# Antibody recognition of an Erythrobacteraceae ABM domain

The target was an ABM domain-containing protein from Erythrobacteraceae.

Target sequence: MLIVLAEANLGEGALDAGRDAFPAMVEASRAEEGCLGYSYAVDILDASKFVIVEKWVDDAALAFHFQTPHMAKFQQALQGLDIEITELAKYQADDGSPLM

Starting antibody Fv, numbered sequentially along each chain: VH: EVQLVQSGAEVKKPGSSVKVSCKASGYDFLLAAIHWVRQAPGQGLEWIGEILPALGYIKYNQKFKDRATLTVDKSTSTAYMELSSLRSEDTAVYYCARSIVRADFGGLDVWGQGTLVTVSS VL: DIQMTQSPSSVSASVGDRVTITCKASQSIGKDLAWYQQKPGKSPKLLIYKGGNLYSGVPSRFSDSGSGTDFTLTISSLQPEDFATYFCQQHYNGRMTFGGGTKVEIK

Here is the predicted structure of the unmutated complex.
Amino acid sequence: MLIVLAEANLGEGALDAGRDAFPAMVEASRAEEGCLGYSYAVDILDASKFVIVEKWVDDAALAFHFQTPHMAKFQQALQGLDIEITELAKYQADDGSPLM
Amino acid sequence: EVQLVQSGAEVKKPGSSVKVSCKASGYDFLLAAIHWVRQAPGQGLEWIGEILPALGYIKYNQKFKDRATLTVDKSTSTAYMELSSLRSEDTAVYYCARSIVRADFGGLDVWGQGTLVTVSS
Amino acid sequence: DIQMTQSPSSVSASVGDRVTITCKASQSIGKDLAWYQQKPGKSPKLLIYKGGNLYSGVPSRFSDSGSGTDFTLTISSLQPEDFATYFCQQHYNGRMTFGGGTKVEIK
């Protein structure tokens, strides 16, 4: 499975300005067959820090995600937002083990 | 091996446009930024802008905001820079360069070979 | 924009010399600085990233120091292949600017 970790800096008012675009992207992404998890969060100690966690079955699922109509719509919405992507990385992962 | 291969040299008339391509290979094109930087003959480096292909996120140098257009073709792993309303002062070598999007990095670690654009009447 | 003032504009040196190049930012950039080497007709090559981190394959005679506004690139013992132009670059606010360059020439 793949894990994608991303972070962004939100400018003042950017979270509110994206109040429709962010949930729409999350909901559409979670509905993709190859999506195992998709979440946007704000850091509780830094309201300007956006944290993104994604889980995908494989590279083909992630490649499909970048070509979806909801990705294209989200890309257009981002052009109007005060947001800077500061981390974006993909990790190969196993299915994980119980902590104990 | 990570490579950025650019389109060939161009000779343009003032007032026209140029579109330079940058084909990436050897890494995940969608997850790293592509920057565009130019260098006039005998001069320093000037940043034009960046594009993050995964999100179509674009940032421009204010000097170029009205004339430069950055795009990508995800299916061919190719970035493009278009510069319009060309002037003689736009004569330069145009580079594409990759940056891994990580807080502990911040450098341009892979550069294209450069594309000479000459603007003359 | 954050201005990067690089000095000297050129330096004449001999093989074996210690060469020091300075770069000054118009505001604090922490350690968000990179250094590049460029030879005539070639693309720039990354030497140092995020202030103090030597890029893979770069010889250990290259080092930098500083944070905030004042930065220094040092070549401890100049080699024949080090005659080139050197640039600093900041990425503090997501908008890159470069220093004007320092040409290192054979004396």
């Amino acid at each position: 499975m793949l894990i994608v970790l991303a972070e962004a800096n939100l400018g003042e008012g950017a979270l509110d300005a994206g109040r429709d675009a962010f949930p729409a992207m999350v909901e559409a992404s979670r509905a993709e067959e190859g999506c195992l998890g998709y979440s946007y969060a704000v850091d509780i100690l830094d309201a300007s820090k956006f944290v993104i966690v994604e889980k995908w079955v494989d590279d083909a699922a992630l490649a499909f995600h970048f070509q979806t109509p909801h990705m294209a719509k989200f890309q257009q919405a981002l052009q109007g937002l005060d947001i800077e992507i500061t981390e974006l990385a993909k990790y190969q992962a196993d299915d994980g083990s119980p902590l104990m | 091996e990570v490579q950025l291969v650019q389109s060939g040299a161009e000779v343009k008339k003032p007032g026209s446009s140029v579109k330079v391509s940058c084909k990436a290979s050897g890494y995940d094109f969608l997850l790293a930024a592509i920057h565009w930087v130019r260098q006039a003959p005998g001069q320093g480096l000037e940043w034009i802008g960046e594009i993050l292909p995964a999100l179509g996120y674009i940032k421009y140098n204010q000097k170029f905001k009205d004339r430069a257009t950055l795009t990508v073709d995800k299916s061919t792993s190719t970035a493009y820079m278009e510069l319009s309303s060309l002037r003689s002062e736009d004569t330069a070598v145009y580079y594409c360069a990759r940056s891994i999007v990580r807080a502990d990095f911040g450098g341009l670690d892979v550069w294209g070979q450069g594309t000479l654009v000459t603007v003359s009447s | 924009d954050i201005q990067m003032t690089q000095s000297p504009s050129s330096v004449s040196a001999s093989v074996g010399d210690r060469v020091t190049i300075t770069c000054k930012a118009s505001q604090s950039i922490g350690k968000d600085l990179a250094w590049y080497q460029q030879k005539p007709g070639k693309s720039p090559k990354l030497l140092i990233y995020k202030g103090g981190n030597l890029y893979s394959g770069v010889p250990s005679r290259f080092s930098d120091s500083g944070s905030g506004t004042d930065f220094t690139l040092t070549i401890s013992s100049l080699q024949p292949e080090d005659f080139a132009t050197y640039f600093c670059q900041q990425h503090y606010n997501g908008r890159m600017t470069f220093g004007g360059g320092t040409k290192v020439e054979i004396k």

Every structure and binding outcome described here was predicted by computation rather than measured.

## 1. Heavy-chain L30Y and A103L

Heavy-chain L30Y in CDR-H1 and A103L in CDR-H3 together left predicted affinity about the same. Tyrosine lay against target F66, as leucine had. Position 103 kept its backbone hydrogen bond to target E87 and added packing and a backbone hydrogen bond with target T86. The extra contacts brought no net benefit, and the starting design was retained.

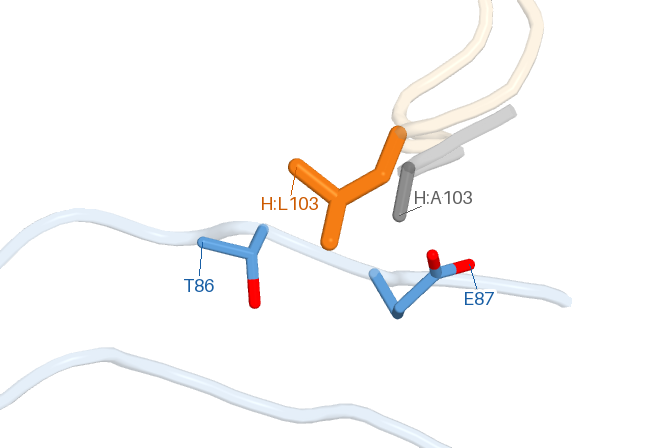
Heavy-chain A103L beside target T86 and E87, with the old side chain in gray, the new one in orange and target residues in blue. The close-ups each come from a single predicted structure, whose polar contacts are dashed; some don't hold up in repeat predictions, and the text doesn't count them.

## 2. Heavy-chain L30V and G56A

Pairing heavy-chain L30V with G56A in CDR-H2 made no appreciable difference to predicted affinity. The shorter valine lost target F66 and only grazed target L88, while position 56 exchanged a backbone hydrogen bond to target Q79 for packing against Q75. A loss and a gain may have cancelled, or both may have mattered little. Neither edit was kept.

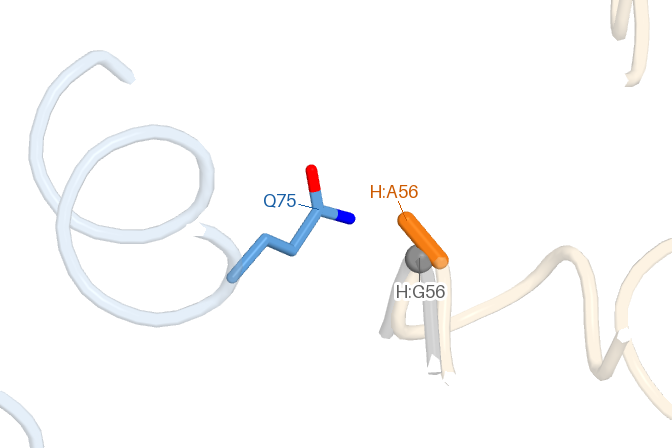
Heavy-chain G56A beside target Q75.

## 3. Heavy-chain L55H and K59R

With heavy-chain L55H and K59R, both in CDR-H2, predicted affinity decreased sharply. L55 had nestled against target M71 and I85, whereas K59 had scarcely reached target E84. The variant could not be placed reliably on the target and was discarded. A polar histidine among hydrophobic neighbours was a plausible cause, although the edits were not tested separately.

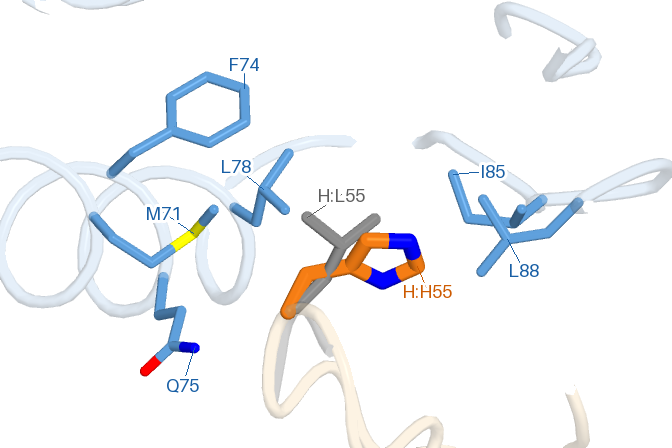
Heavy-chain L55H laid onto the earlier design's pose, among target M71, F74, Q75, L78, I85 and L88.

## 4. Heavy-chain D28E

Heavy-chain D28E in CDR-H1 left predicted affinity essentially unchanged. Aspartate had formed a salt bridge with target K90, but the longer glutamate made no lasting contact despite having the same charge. This suggested that the bridge contributed little, as is common when water competes for charged groups. D28 stayed.

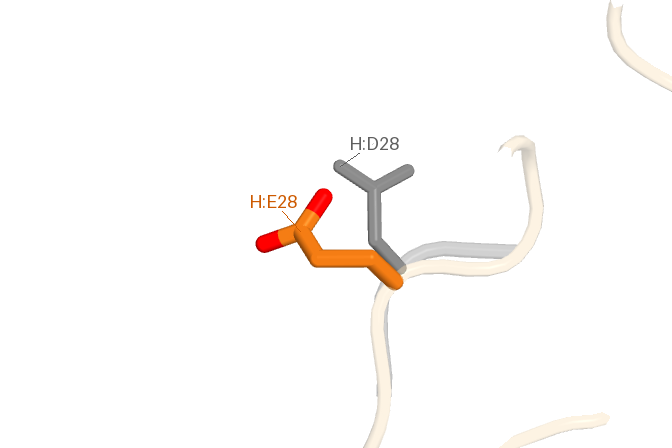
Heavy-chain D28E, with the old binder laid onto the new pose and no target residue near enough to draw.

## 5. Heavy-chain L31M

After heavy-chain L31M in CDR-H1, predicted affinity held steady. Methionine preserved leucine's packing against target strand residues L88 and K90 and also reached F66 and A89. The cost of ordering a more flexible side chain may have offset the broader contact. The edit was not carried forward.

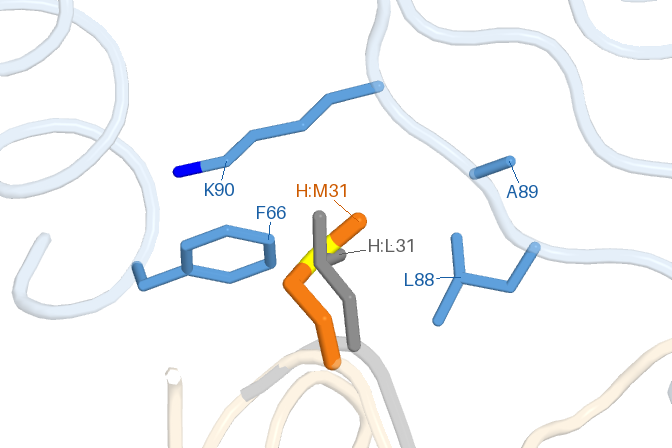
Heavy-chain L31M with target F66, L88, A89 and K90.

## 6. Heavy-chain A54H

Heavy-chain A54H in CDR-H2 decreased predicted affinity. Alanine had rested its methyl group on target F66 while its backbone hydrogen-bonded to target Q75. No dependable binding arrangement emerged for histidine, so its contacts were uncertain. Its ring may have been too bulky or too polar for such a close approach to the target's helices, and alanine was retained.

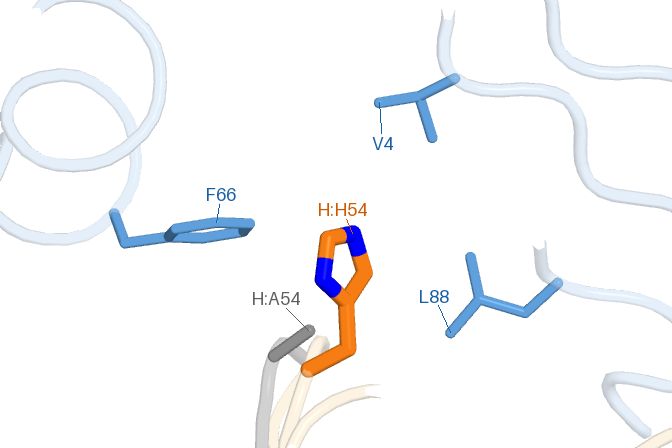
Heavy-chain A54H with target V4, F66 and L88.

## 7. Heavy-chain L55T

The single edit heavy-chain L55T produced a large decrease in predicted affinity. Leucine had packed against target M71 and I85, whereas the threonine variant had no well-defined placement. Threonine is shorter, branches near the backbone and carries a hydroxyl group. Together with the histidine variant, this suggested a need for leucine's hydrophobic reach, and L55 remained.

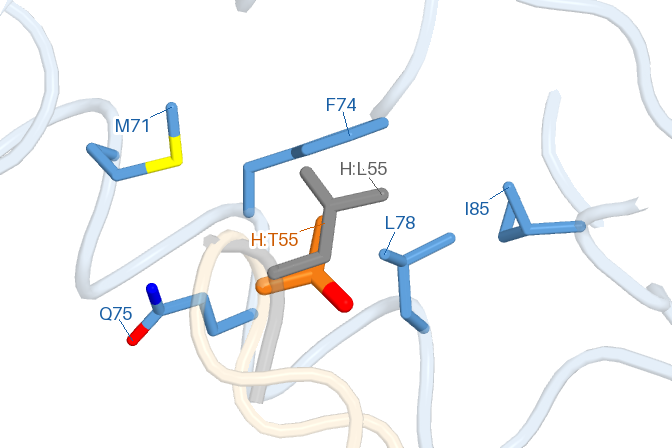
Heavy-chain L55T laid onto the earlier design's pose, among target M71, F74, Q75, L78 and I85.

## 8. Heavy-chain G56L

Heavy-chain G56L increased predicted affinity. In place of glycine's backbone hydrogen bond to target Q79, leucine packed against Q75 on a target helix. Heavy-chain framework residue K74 also lost its hydrogen bond to the backbone of target F66. Alanine had reached Q75 without a net gain when paired with L30V, so leucine's larger nonpolar surface may have mattered. This variant became the best design so far.

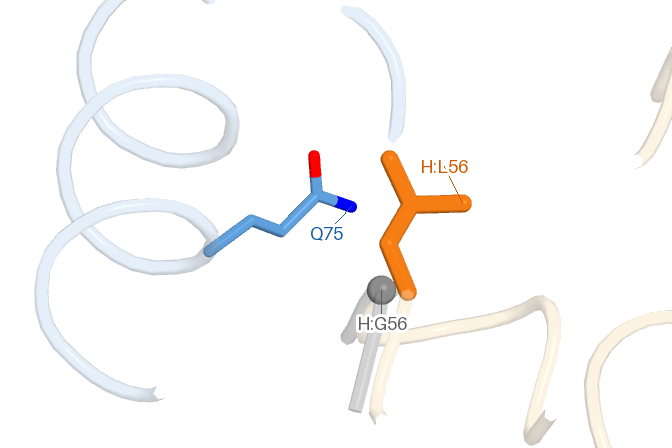
Heavy-chain G56L beside target Q75.

## 9. Heavy-chain P53E

When heavy-chain P53E was added in CDR-H2, predicted affinity decreased steeply. Proline had only brushed target Q75, and the variant gave no trustworthy complex, so direct contacts did not explain the loss. Proline restricts the backbone and may have shaped the loop that presented heavy-chain L52, A54 and L55. The new charge could also have been unfavorable. The edit was dropped.

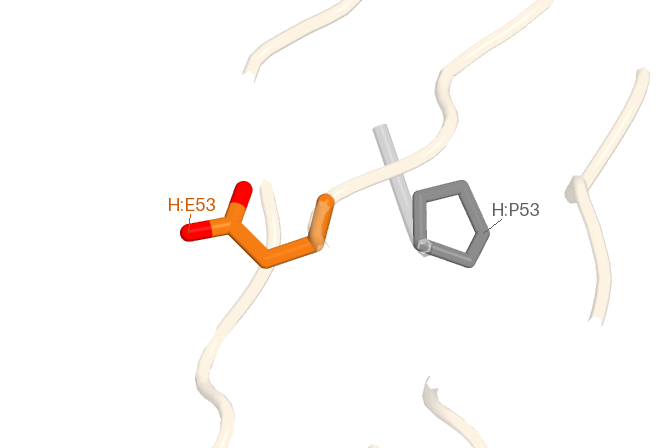
Heavy-chain P53E, with no target residue close enough to show.

## 10. Heavy-chain D28Y and L56S

Combining heavy-chain D28Y and L56S greatly decreased predicted affinity. The edits removed the charge that had paired with target K90 and the leucine that had covered target Q75, and the resulting complex was too uncertain to assign contacts. Lost packing, a poorly accommodated aromatic ring or both could have been responsible. The G56L variant remained the best design so far.

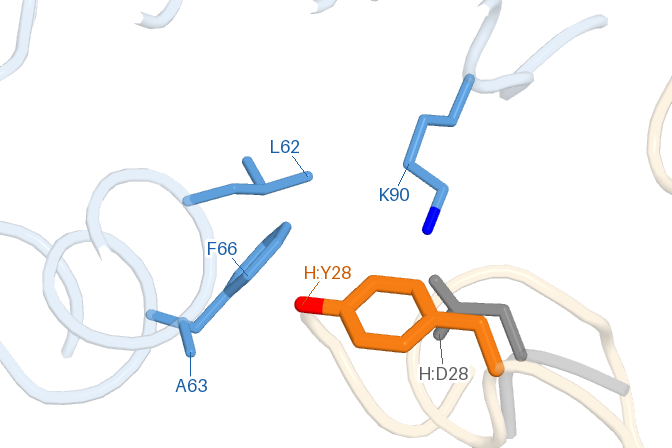
Heavy-chain D28Y with target L62, A63, F66 and K90.

## 11. Heavy-chain A33R

Heavy-chain A33R in CDR-H1 brought a large increase in predicted affinity. Alanine had made no consistent contact, but arginine reached across to hydrogen-bond with the backbone of target I85. A long hydrogen-bond donor probably suited an available carbonyl on this strand. Heavy-chain Y57 also gained packing against target L78 and a hydrogen bond to the backbone of target L81. A33R was carried forward with G56L.

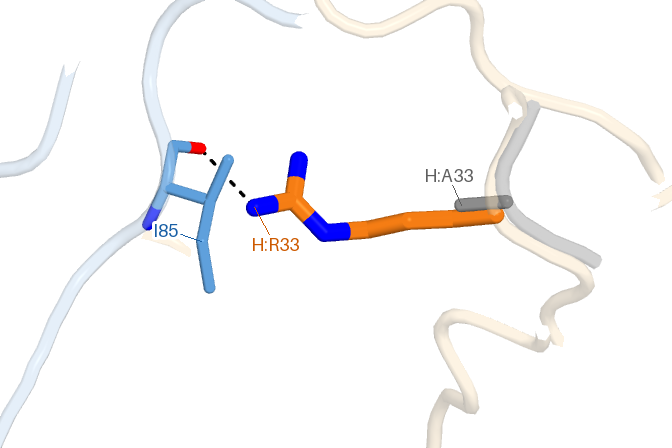
Heavy-chain A33R beside target I85.

## 12. Heavy-chain L30I and R33G

With heavy-chain L30I and R33G, predicted affinity decreased by a wide margin. Isoleucine maintained the contact with target F66, but glycine could not replace arginine's bond to target I85. Heavy-chain Y57 lost its new contacts with target L78 and L81, and heavy-chain L56 lost a backbone hydrogen bond to target Q79 that was present in the best design so far. Removing arginine was the likelier cause, though it was not isolated. Neither edit was kept.

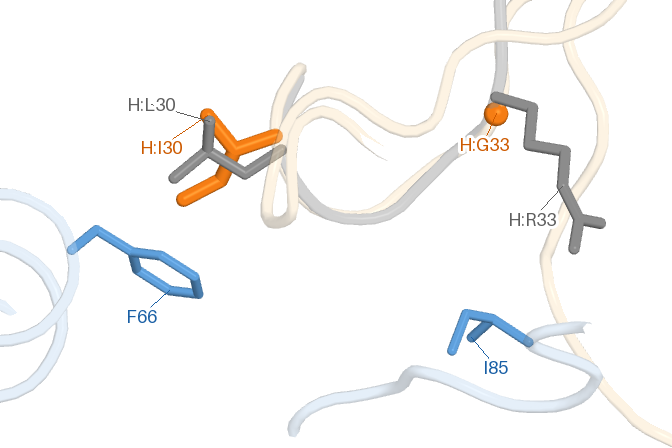
Heavy-chain L30I and R33G with target F66 and I85.

## 13. Heavy-chain R33E

Reversing the charge through heavy-chain R33E decreased predicted affinity. Glutamate made only glancing contact with target I85, and the hydrogen bond disappeared. A carboxylate cannot donate to a backbone carbonyl, and it may also have been repelled by neighbouring target E84. Arginine was retained.

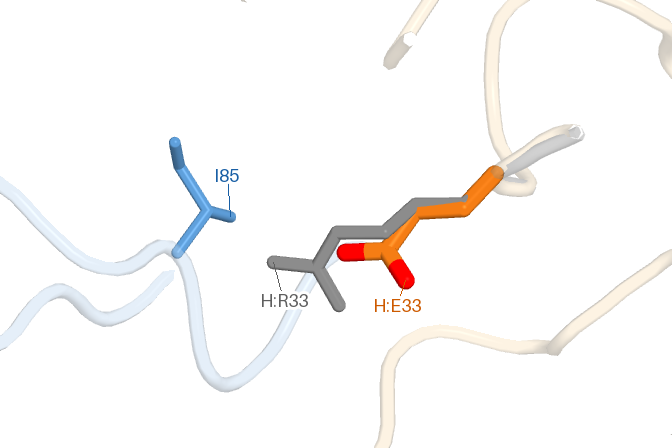
Heavy-chain R33E beside target I85.

## 14. Heavy-chain R33K

Heavy-chain R33K left predicted affinity much as it was. Lysine preserved the hydrogen bond to the backbone of target I85, although heavy-chain A103 lost packing against target E87. Set beside alanine, glycine and glutamate, this suggested that the position favored a long, positively charged donor of either kind. The best design so far kept R33.

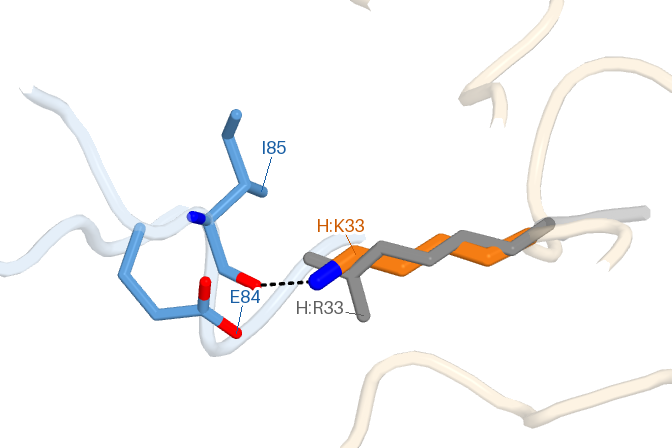
Heavy-chain R33K with target E84 and I85.

## 15. Heavy-chain Y57I

Heavy-chain Y57I in CDR-H2 had little effect on predicted affinity. Tyrosine had packed against target L78, I83 and I85 and hydrogen-bonded to the backbones of L81 and I83. Isoleucine kept only the I85 contact, while heavy-chain K74 regained its bond to the backbone of target F66. Hydrophobic cover of I85 may have been the most useful part of tyrosine's role. This variant was not adopted.

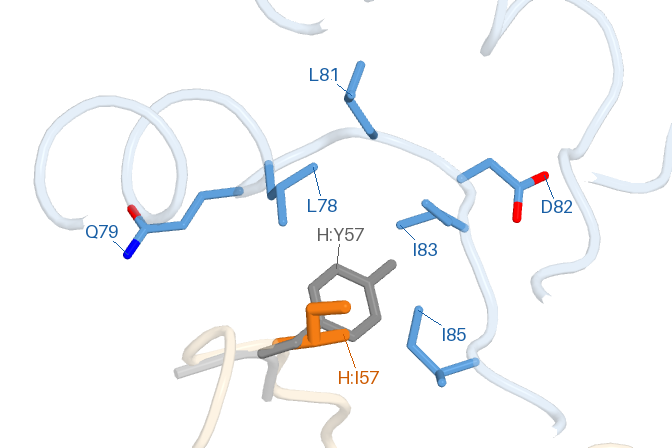
Heavy-chain Y57I with target L78, Q79, L81, D82, I83 and I85.

## 16. Heavy-chain Y57I and light-chain H91R

When heavy-chain Y57I was combined with light-chain H91R in CDR-L3, predicted affinity increased. Isoleucine again kept only target I85. Light-chain H91 had made no persistent contact, whereas arginine formed a salt bridge with target E84. Heavy-chain R33 and K59 also gained salt bridges to E84, perhaps outweighing the newly close negative charge of heavy-chain E50. Because Y57I alone had been neutral, the gain pointed to H91R, at least alongside I57. Both edits were kept.

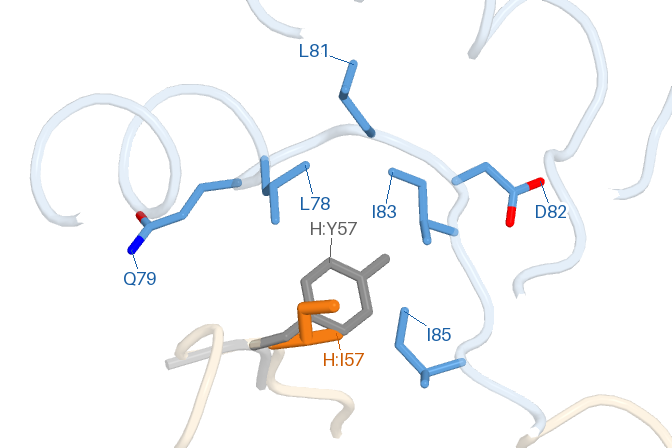
Heavy-chain Y57I in the paired variant, with target L78, Q79, L81, D82, I83 and I85.

## The final design and the target's preferences

The best design overall was variant 16, which carried heavy-chain A33R, G56L and Y57I and light-chain H91R. Its predicted affinity was far higher than that of the starting design, and its interface was modelled with confidence.

Final sequence: VH: EVQLVQSGAEVKKPGSSVKVSCKASGYDFLLARIHWVRQAPGQGLEWIGEILPALLIIKYNQKFKDRATLTVDKSTSTAYMELSSLRSEDTAVYYCARSIVRADFGGLDVWGQGTLVTVSS VL: DIQMTQSPSSVSASVGDRVTITCKASQSIGKDLAWYQQKPGKSPKLLIYKGGNLYSGVPSRFSDSGSGTDFTLTISSLQPEDFATYFCQQRYNGRMTFGGGTKVEIK

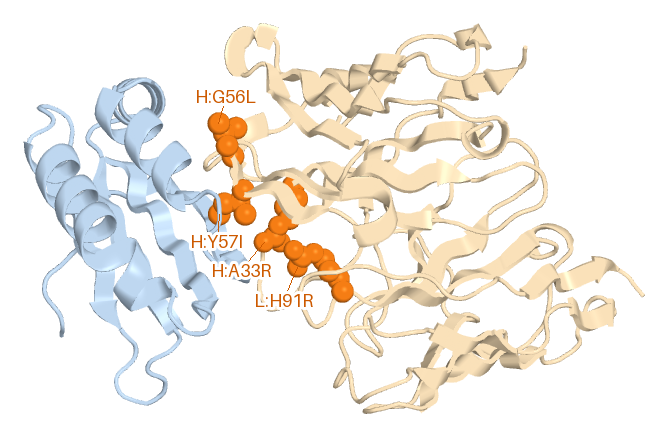
The whole final complex, with the target in pale blue, the binder in pale orange and side chains that differ from the start as orange spheres.

The predictions favored hydrophobic cover across the target's helices and adjoining strand. Heavy-chain L30 and A54 met target F66, L55 lay against target F74, L78 and I85, and L56 covered target Q75. Heavy-chain L31, L52, I57 and V101 packed along the strand, where V101 and A103 also made backbone hydrogen bonds to target L88 and T86, respectively. Heavy-chain positions 30, 31 and 57 appeared to tolerate other largely nonpolar side chains.

They also favored positive charge facing the strand's acidic residues. Heavy-chain position 33 preferred arginine or lysine, able to reach the backbone of target I85. Light-chain R91 joined heavy-chain R33 and K59 around target E84, and heavy-chain R102 paired with target E87.

Within CDR-H2, the predictions favored keeping proline at heavy-chain position 53, a small side chain at 54 and leucines at 55 and 56. The changes they argued against were glutamate at 53, histidine at 54, polar replacements at 55, the pairing of D28Y with L56S, and a short or acidic residue at heavy-chain position 33.